The target is a putative pre-16S rRNA nuclease from the Parcubacteria group.

Target sequence: MKLLAIDWGEKRLGLAISQDEKWAFPWKVLEITGLTKAIEAISEIIEAEKIETLVIGLPIGLNGKDTEQTSRIREIVADLRNVLEVPVETVDERLTSEAAEKLNLESGKTKGPTDAVAAAQILETFLQQKNS

Starting nanobody, numbered sequentially along the chain: DVQLVESGGGLVQPGGSLRLSCAASESIASFGGIAWYRQGPGEQRELVAVINKQGNTLYADSVKGRFTISRDNAKNMVYLLMSNLRPEDTAVYYCNRLGSKPWGQGTQVTVSS

In silico complex, binder last:
Amino acid sequence: MKLLAIDWGEKRLGLAISQDEKWAFPWKVLEITGLTKAIEAISEIIEAEKIETLVIGLPIGLNGKDTEQTSRIREIVADLRNVLEVPVETVDERLTSEAAEKLNLESGKTKGPTDAVAAAQILETFLQQKNS
Amino acid sequence: DVQLVESGGGLVQPGGSLRLSCAASESIASFGGIAWYRQGPGEQRELVAVINKQGNTLYADSVKGRFTISRDNAKNMVYLLMSNLRPEDTAVYYCNRLGSKPWGQGTQVTVSS
Repeated sequence: MKLLAIDWGEKRLGLAISQDEKWAFPWKVLEITGLTKAIEAISEIIEAEKIETLVIGLPIGLNGKDTEQTSRIREIVADLRNVLEVPVETVDERLTSEAAEKLNLESGKTKGPTDAVAAAQILETFLQQKNS
Repeated sequence: DVQLVESGGGLVQPGGSLRLSCAASESIASFGGIAWYRQGPGEQRELVAVINKQGNTLYADSVKGRFTISRDNAKNMVYLLMSNLRPEDTAVYYCNRLGSKPWGQGTQVTVSS
């Protein structure tokens, strides 16, 4: 199954891809504002790369409640589900941030995640949950 | 492959209306999202409206409330009804399956006083 994961930012989309459901690779960052421009870019990628599932991170607050950002992303997910022909799945980003931070510190890389690396962490979390 | 052909463009005054048509050579009943795009002079192509096979729609902010996309699966047609047209709506309009290439010739819409 070919998967595309998105770290959805206000001005940038971080992208990661998995060809075989085993590995998530940081892929690229798109500088896009507005939902229709994002849908245009995402739909072209889905067609070109034969993506079968889209995975989007949900920035749920640490207390388990939605923030304003969480609510905006849920609205985006609903819109994508309405117009895209592939399943759109979500991942709780609280599960990704702690694991990613530990890996970065242990690797000696002191930089925080880039947008594409953040998307890869989202996809890794999805694959772990699917395989458990 | 299925060909999608645009028609119905023309010259119209500001505030006017125009209906664009997108004719498919084969059945569109099983198609996913079908979209209208436009490209104005010196501009990049932009997505204007999408309709999926269930009839759900999405519009660019610049056209919300003025444009309506619809599909008629029995006639293999997708339409774009454009109302309250403005000079900035002047563009070549293209229809295609969402995410697909290549593009057809399009149909020219010119809004001029």

All structures and shifts in binding described here are computed predictions, and none has been checked by measurement.

## Candidate 1: L58A

The first change is L58A, and the predicted verdict is strongly destabilizing for binding. In the starting design, CDR2 residue L58 rests against the target's I39, D79 and V83. With alanine, no reliable binding arrangement emerges, probably because a methyl group cannot cover this largely hydrophobic patch.

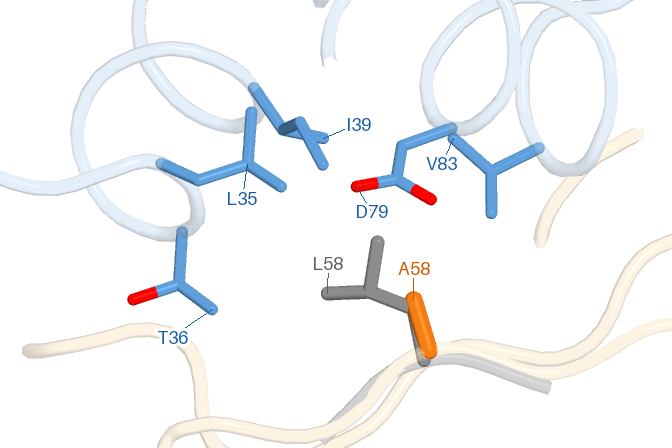
L58A with target L35, T36, I39, D79 and V83, showing the old side chain in gray, the new in orange and target residues in blue. These views use one predicted model apiece and draw its polar contacts as dashes; the text counts only contacts that most of the models share.

## Candidate 2: G33N

If G33N is made, the binder is predicted to bind much worse. G33, in CDR1, only grazes the target's E85, yet asparagine leaves the complex uncertain. Glycine may occupy a spot with little spare room.

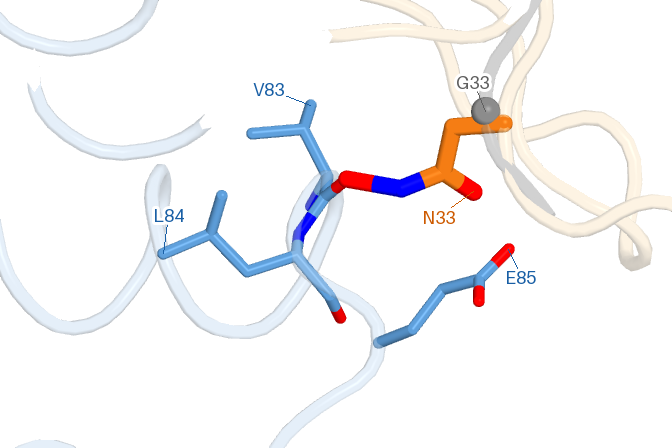
G33N with target V83, L84 and E85.

## Candidate 3: L58S

The thing to know about L58S is that it greatly weakens the predicted interaction. Serine replaces the leucine lying against target I39, D79 and V83, and the binder can no longer be placed reliably. Like alanine, it probably offers too little nonpolar surface.

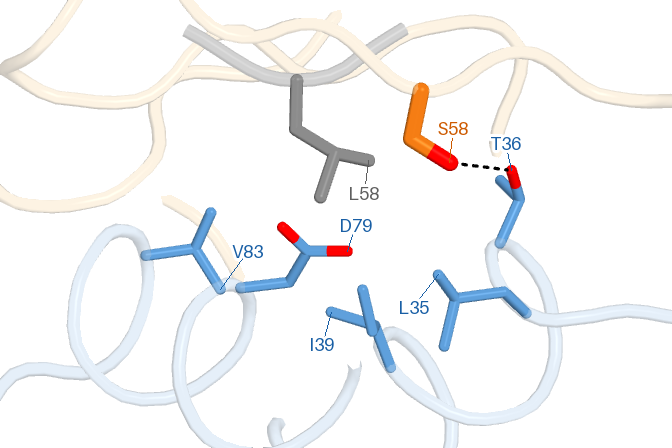
L58S with target L35, T36, I39, D79 and V83.

## Candidate 4: G33S

For G33S, the computed verdict is stabilizing for binding. Where glycine hardly touched the target, serine hydrogen-bonds to the backbone of target V83 and to E85, which it also engages through its own backbone. Binder L98 gains contact with V83, while binder R45 loses its salt bridges to target E40 and E44. Serine seems small enough to fit while supplying a useful hydroxyl. This candidate becomes the current lead.

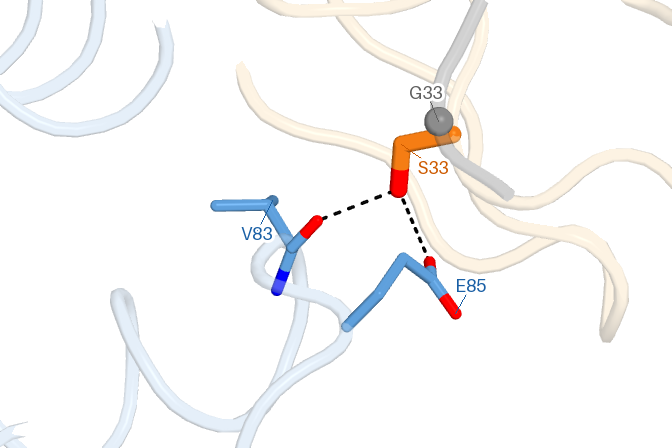
G33S with target V83 and E85.

## Candidate 5: S100K

With S100K, the binder is expected to bind about as well as the current lead. In CDR3, serine's faint contact with target E47 becomes packing and a salt bridge. Binder G32 and L58 also gain contacts, but S33 loses a hydrogen bond to target E85, and binder Y37 and L98 lose packing on target E40 and I39. Gains and losses may cancel, and S100 stays.

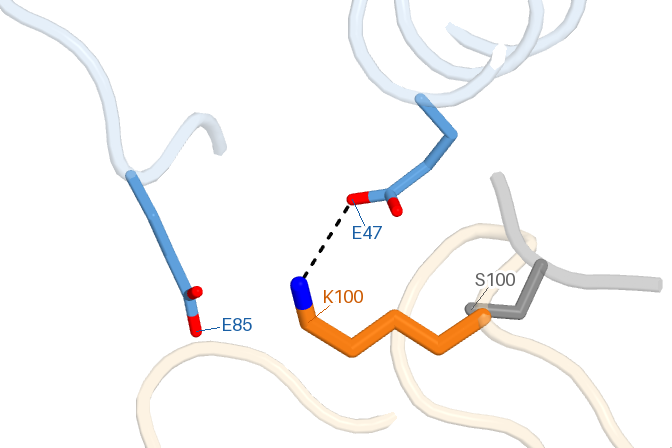
S100K with target E47 and E85.

## Candidate 6: L98M

L98M sharply weakens the modelled interaction. CDR3 residue L98 sits against target I39, S43 and V83, and methionine yields no dependable complex. Both side chains are hydrophobic, so leucine's branched shape may be what matters.

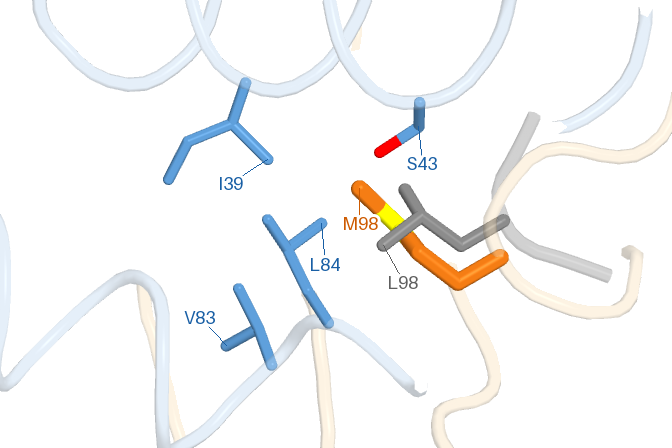
L98M with target I39, S43, V83 and L84.

## Candidate 7: G32R and G99L

This candidate pairs G32R with G99L, and the prediction is heavily destabilizing. Binder G32 skims target E85, and binder G99 skims S43, E44 and E47 on a target helix. With both enlarged, the binder's placement is uncertain, and neither change can be blamed individually.

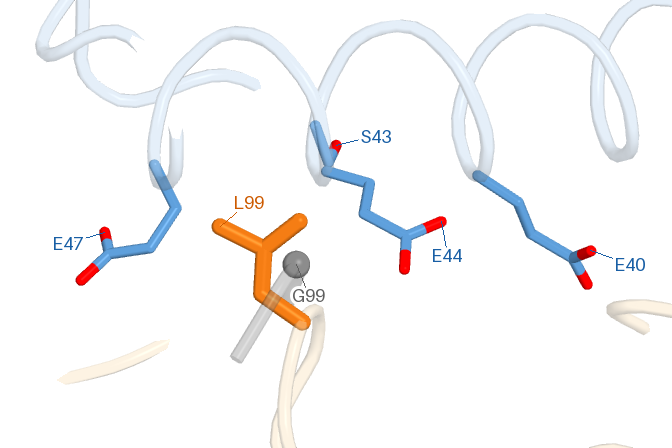
G99L with target E40, S43, E44 and E47.

## Candidate 8: G99H

If G99H is made, predicted binding is far worse. Histidine presses on target S43 and E47, which glycine only brushed, while binder S33 loses a hydrogen bond to target E85. The contacts do not fully explain so large a drop, but CDR3 may need glycine's small size or flexibility here.

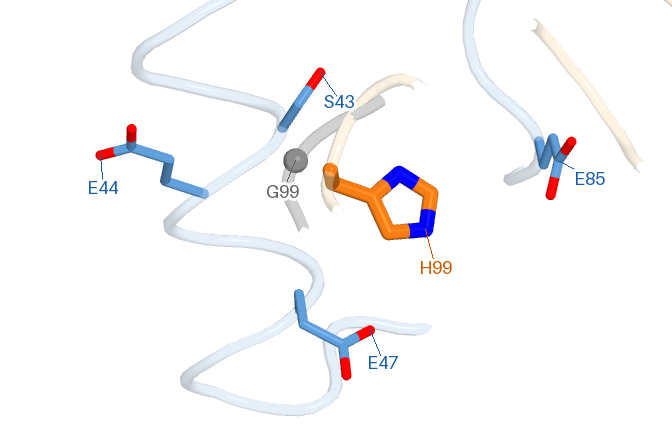
G99H with target S43, E44, E47 and E85.

## Candidate 9: G32F and L98H

Together, G32F and L98H greatly weaken the computed interaction, leaving no trustworthy complex. The first puts a large ring where glycine grazed target E85. The second puts a polar ring where leucine met target I39, S43 and V83. Either could be responsible.

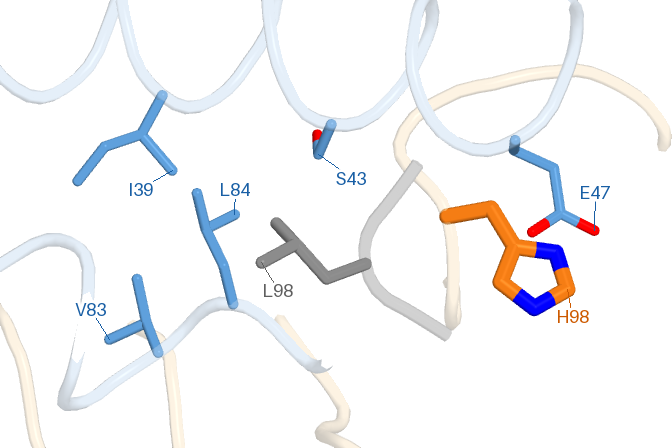
L98H, overlaid on the earlier design's pose, with target I39, S43, E47, V83 and L84.

## Candidate 10: S33E and L98Q

For S33E with L98Q, the predicted verdict is severely destabilizing, and the binder finds no convincing position. Glutamate brings a negative charge near the target's acidic E85, where serine made hydrogen bonds. Glutamine brings an amide to hydrophobic target I39 and V83. Both are plausible liabilities, but their effects cannot be separated.

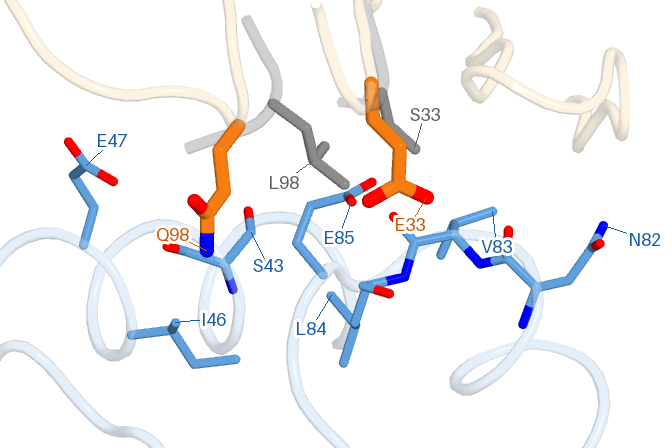
S33E and L98Q, overlaid on the earlier design's pose, with target S43, I46, E47, N82, V83, L84 and E85.

## Candidate 11: G32K and L58I

If G32K and L58I are both made, the binder is predicted to bind better. Lysine goes beyond glycine's light touch, lying against target L84 and E85 and hydrogen-bonding to the L84 backbone. Isoleucine keeps leucine's contacts with target I39, D79 and V83 and adds L35. Binder S33 loses its hydrogen bonds to target E85.

Lysine's charge may suit this acidic neighborhood, and isoleucine preserves hydrophobic bulk, but neither is tested alone. Both join S33 in the current lead.

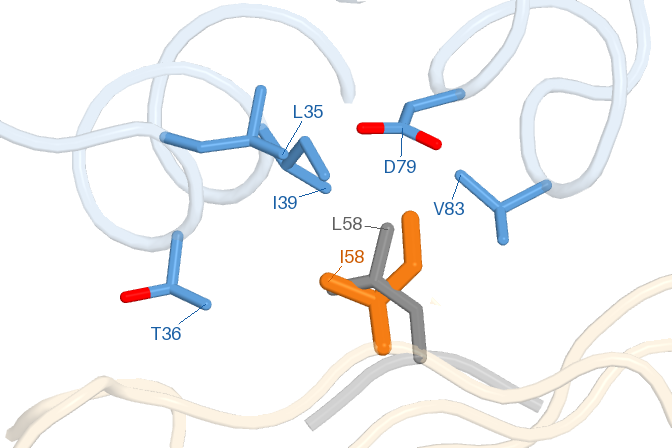
L58I with target L35, T36, I39, D79 and V83.

## Candidate 12: G99F

The thing to know about G99F is that it markedly weakens the predicted interaction. Phenylalanine packs against target S43, E47 and E85, where glycine made only light contact with the helix, and binder E46 gains a salt bridge to target K37. These gains do not explain the outcome. As with histidine, the loop may tolerate a ring poorly.

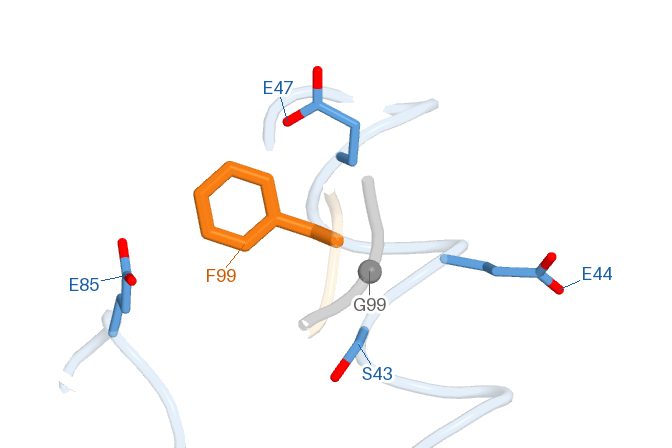
G99F with target S43, E44, E47 and E85.

## Candidate 13: N56I

The change N56I is predicted to stabilize binding. In the current lead, CDR2 residue N56 scarcely reaches target N82, whereas isoleucine packs against it. A branched nonpolar side chain may fit more snugly here, even against a polar partner. I56 is carried forward.

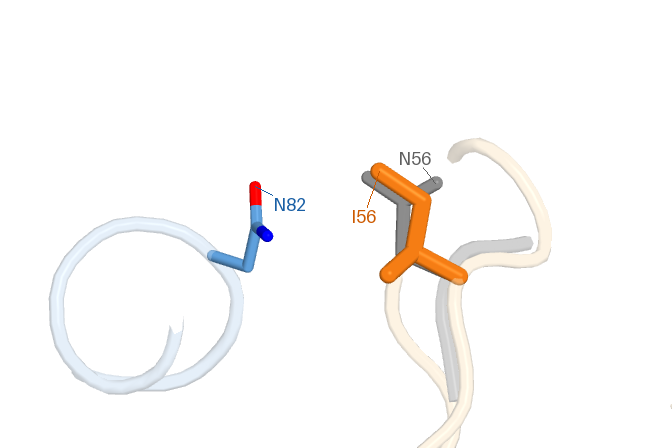
N56I with target N82.

## Candidate 14: Y59L

With Y59L, the binder should bind about equally well, according to the prediction. Both side chains at this CDR2 position only graze target T36, so the position probably contributes little. The current lead keeps Y59.

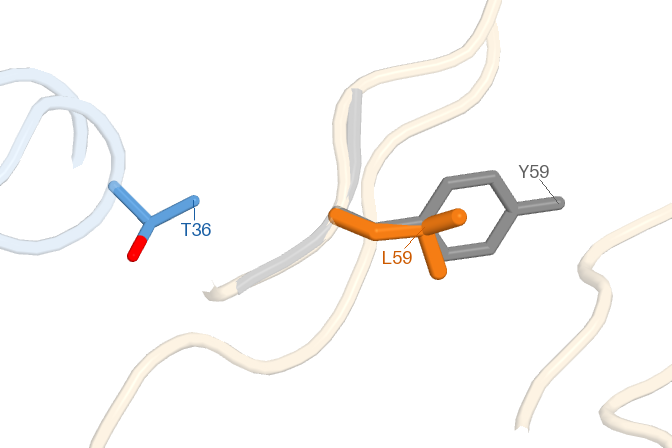
Y59L with target T36.

## Candidate 15: S33R

S33R greatly weakens the modelled interaction. Binder S33 nestles against target V83 and hydrogen-bonds to its backbone, while arginine gives no reliable complex. Although its charge could complement nearby target E85, arginine, like asparagine, is probably too large.

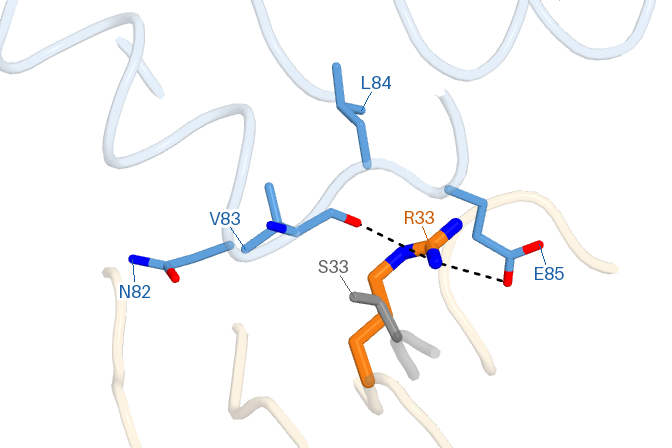
S33R with target N82, V83, L84 and E85.

## Candidate 16: V50E and G99P

For V50E with G99P, the computed verdict is strongly destabilizing, with no clear binding arrangement. Glutamate puts a charge where CDR2 residue V50 meets hydrophobic target V83. Proline constrains the CDR3 backbone beside target S43, E44 and E47. Either change or both could account for the loss.

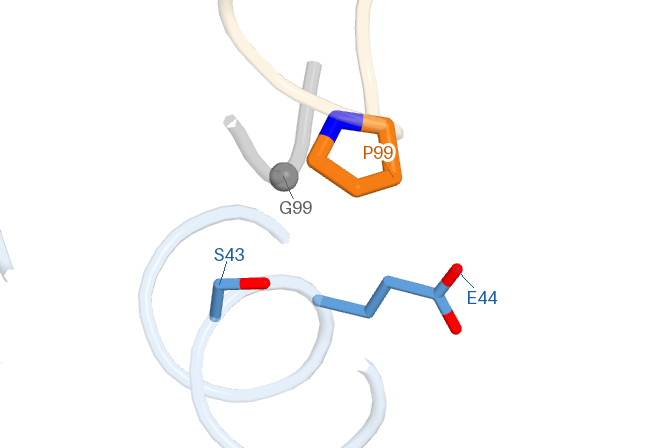
G99P, overlaid on the earlier design's pose, with target S43 and E44.

## Candidate 17: I56R

If I56R is made, the binder is expected to bind worse. Arginine still packs against target N82, and binder N52 gains packing there too, so the contacts leave the decline unexplained. Compact isoleucine may fit better than a long, flexible, charged chain, and it stays.

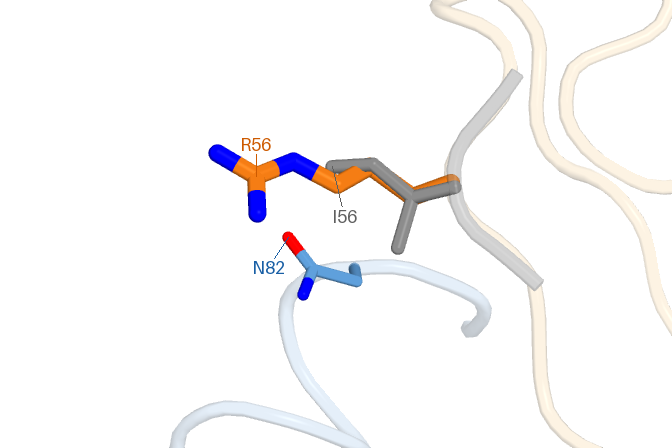
I56R with target N82.

## What the target wants

The best design is candidate 13, which carries G32K, G33S, N56I and L58I and is predicted to bind far better than the starting nanobody.

Final sequence: DVQLVESGGGLVQPGGSLRLSCAASESIASFKSIAWYRQGPGEQRELVAVINKQGITIYADSVKGRFTISRDNAKNMVYLLMSNLRPEDTAVYYCNRLGSKPWGQGTQVTVSS

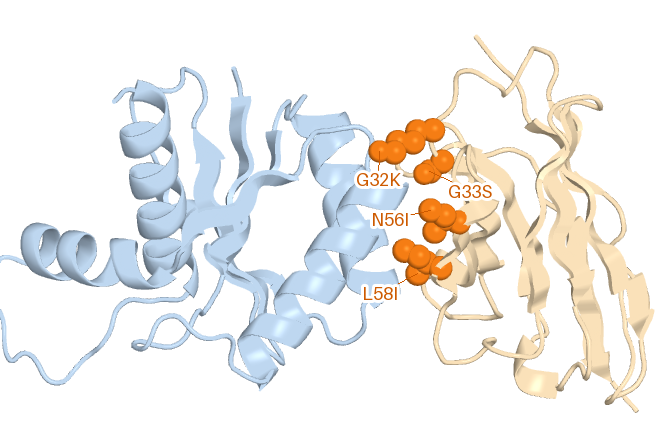
The final complex, with the target in pale blue, the binder in pale orange and side chains that differ from the start as orange spheres.

The predictions favor branched hydrophobic side chains over the target's I39 and V83. Binder I58 and L98 touch both, and V50 also covers V83. In the framework, binder Y37, L47 and A60 together hold target T36, I39 and E40.

They also favor hydrogen bonds to the target's backbone, with binder K32 reaching R81 and L84, S33 reaching V83, and N52 reaching N82. Position 33 does best with a small hydroxyl side chain, and position 56 with isoleucine against target N82. K32 and I58 are supported only as a pair.

The predictions argue against alanine or serine at binder position 58, anything larger than serine at 33, and arginine at 56. Every candidate replacing L98 or G99 fares far worse, though some carry a second change. Salt bridges appear less decisive than fit, since adding one at position 100 brings no clear predicted gain and the final design does without those of binder R45.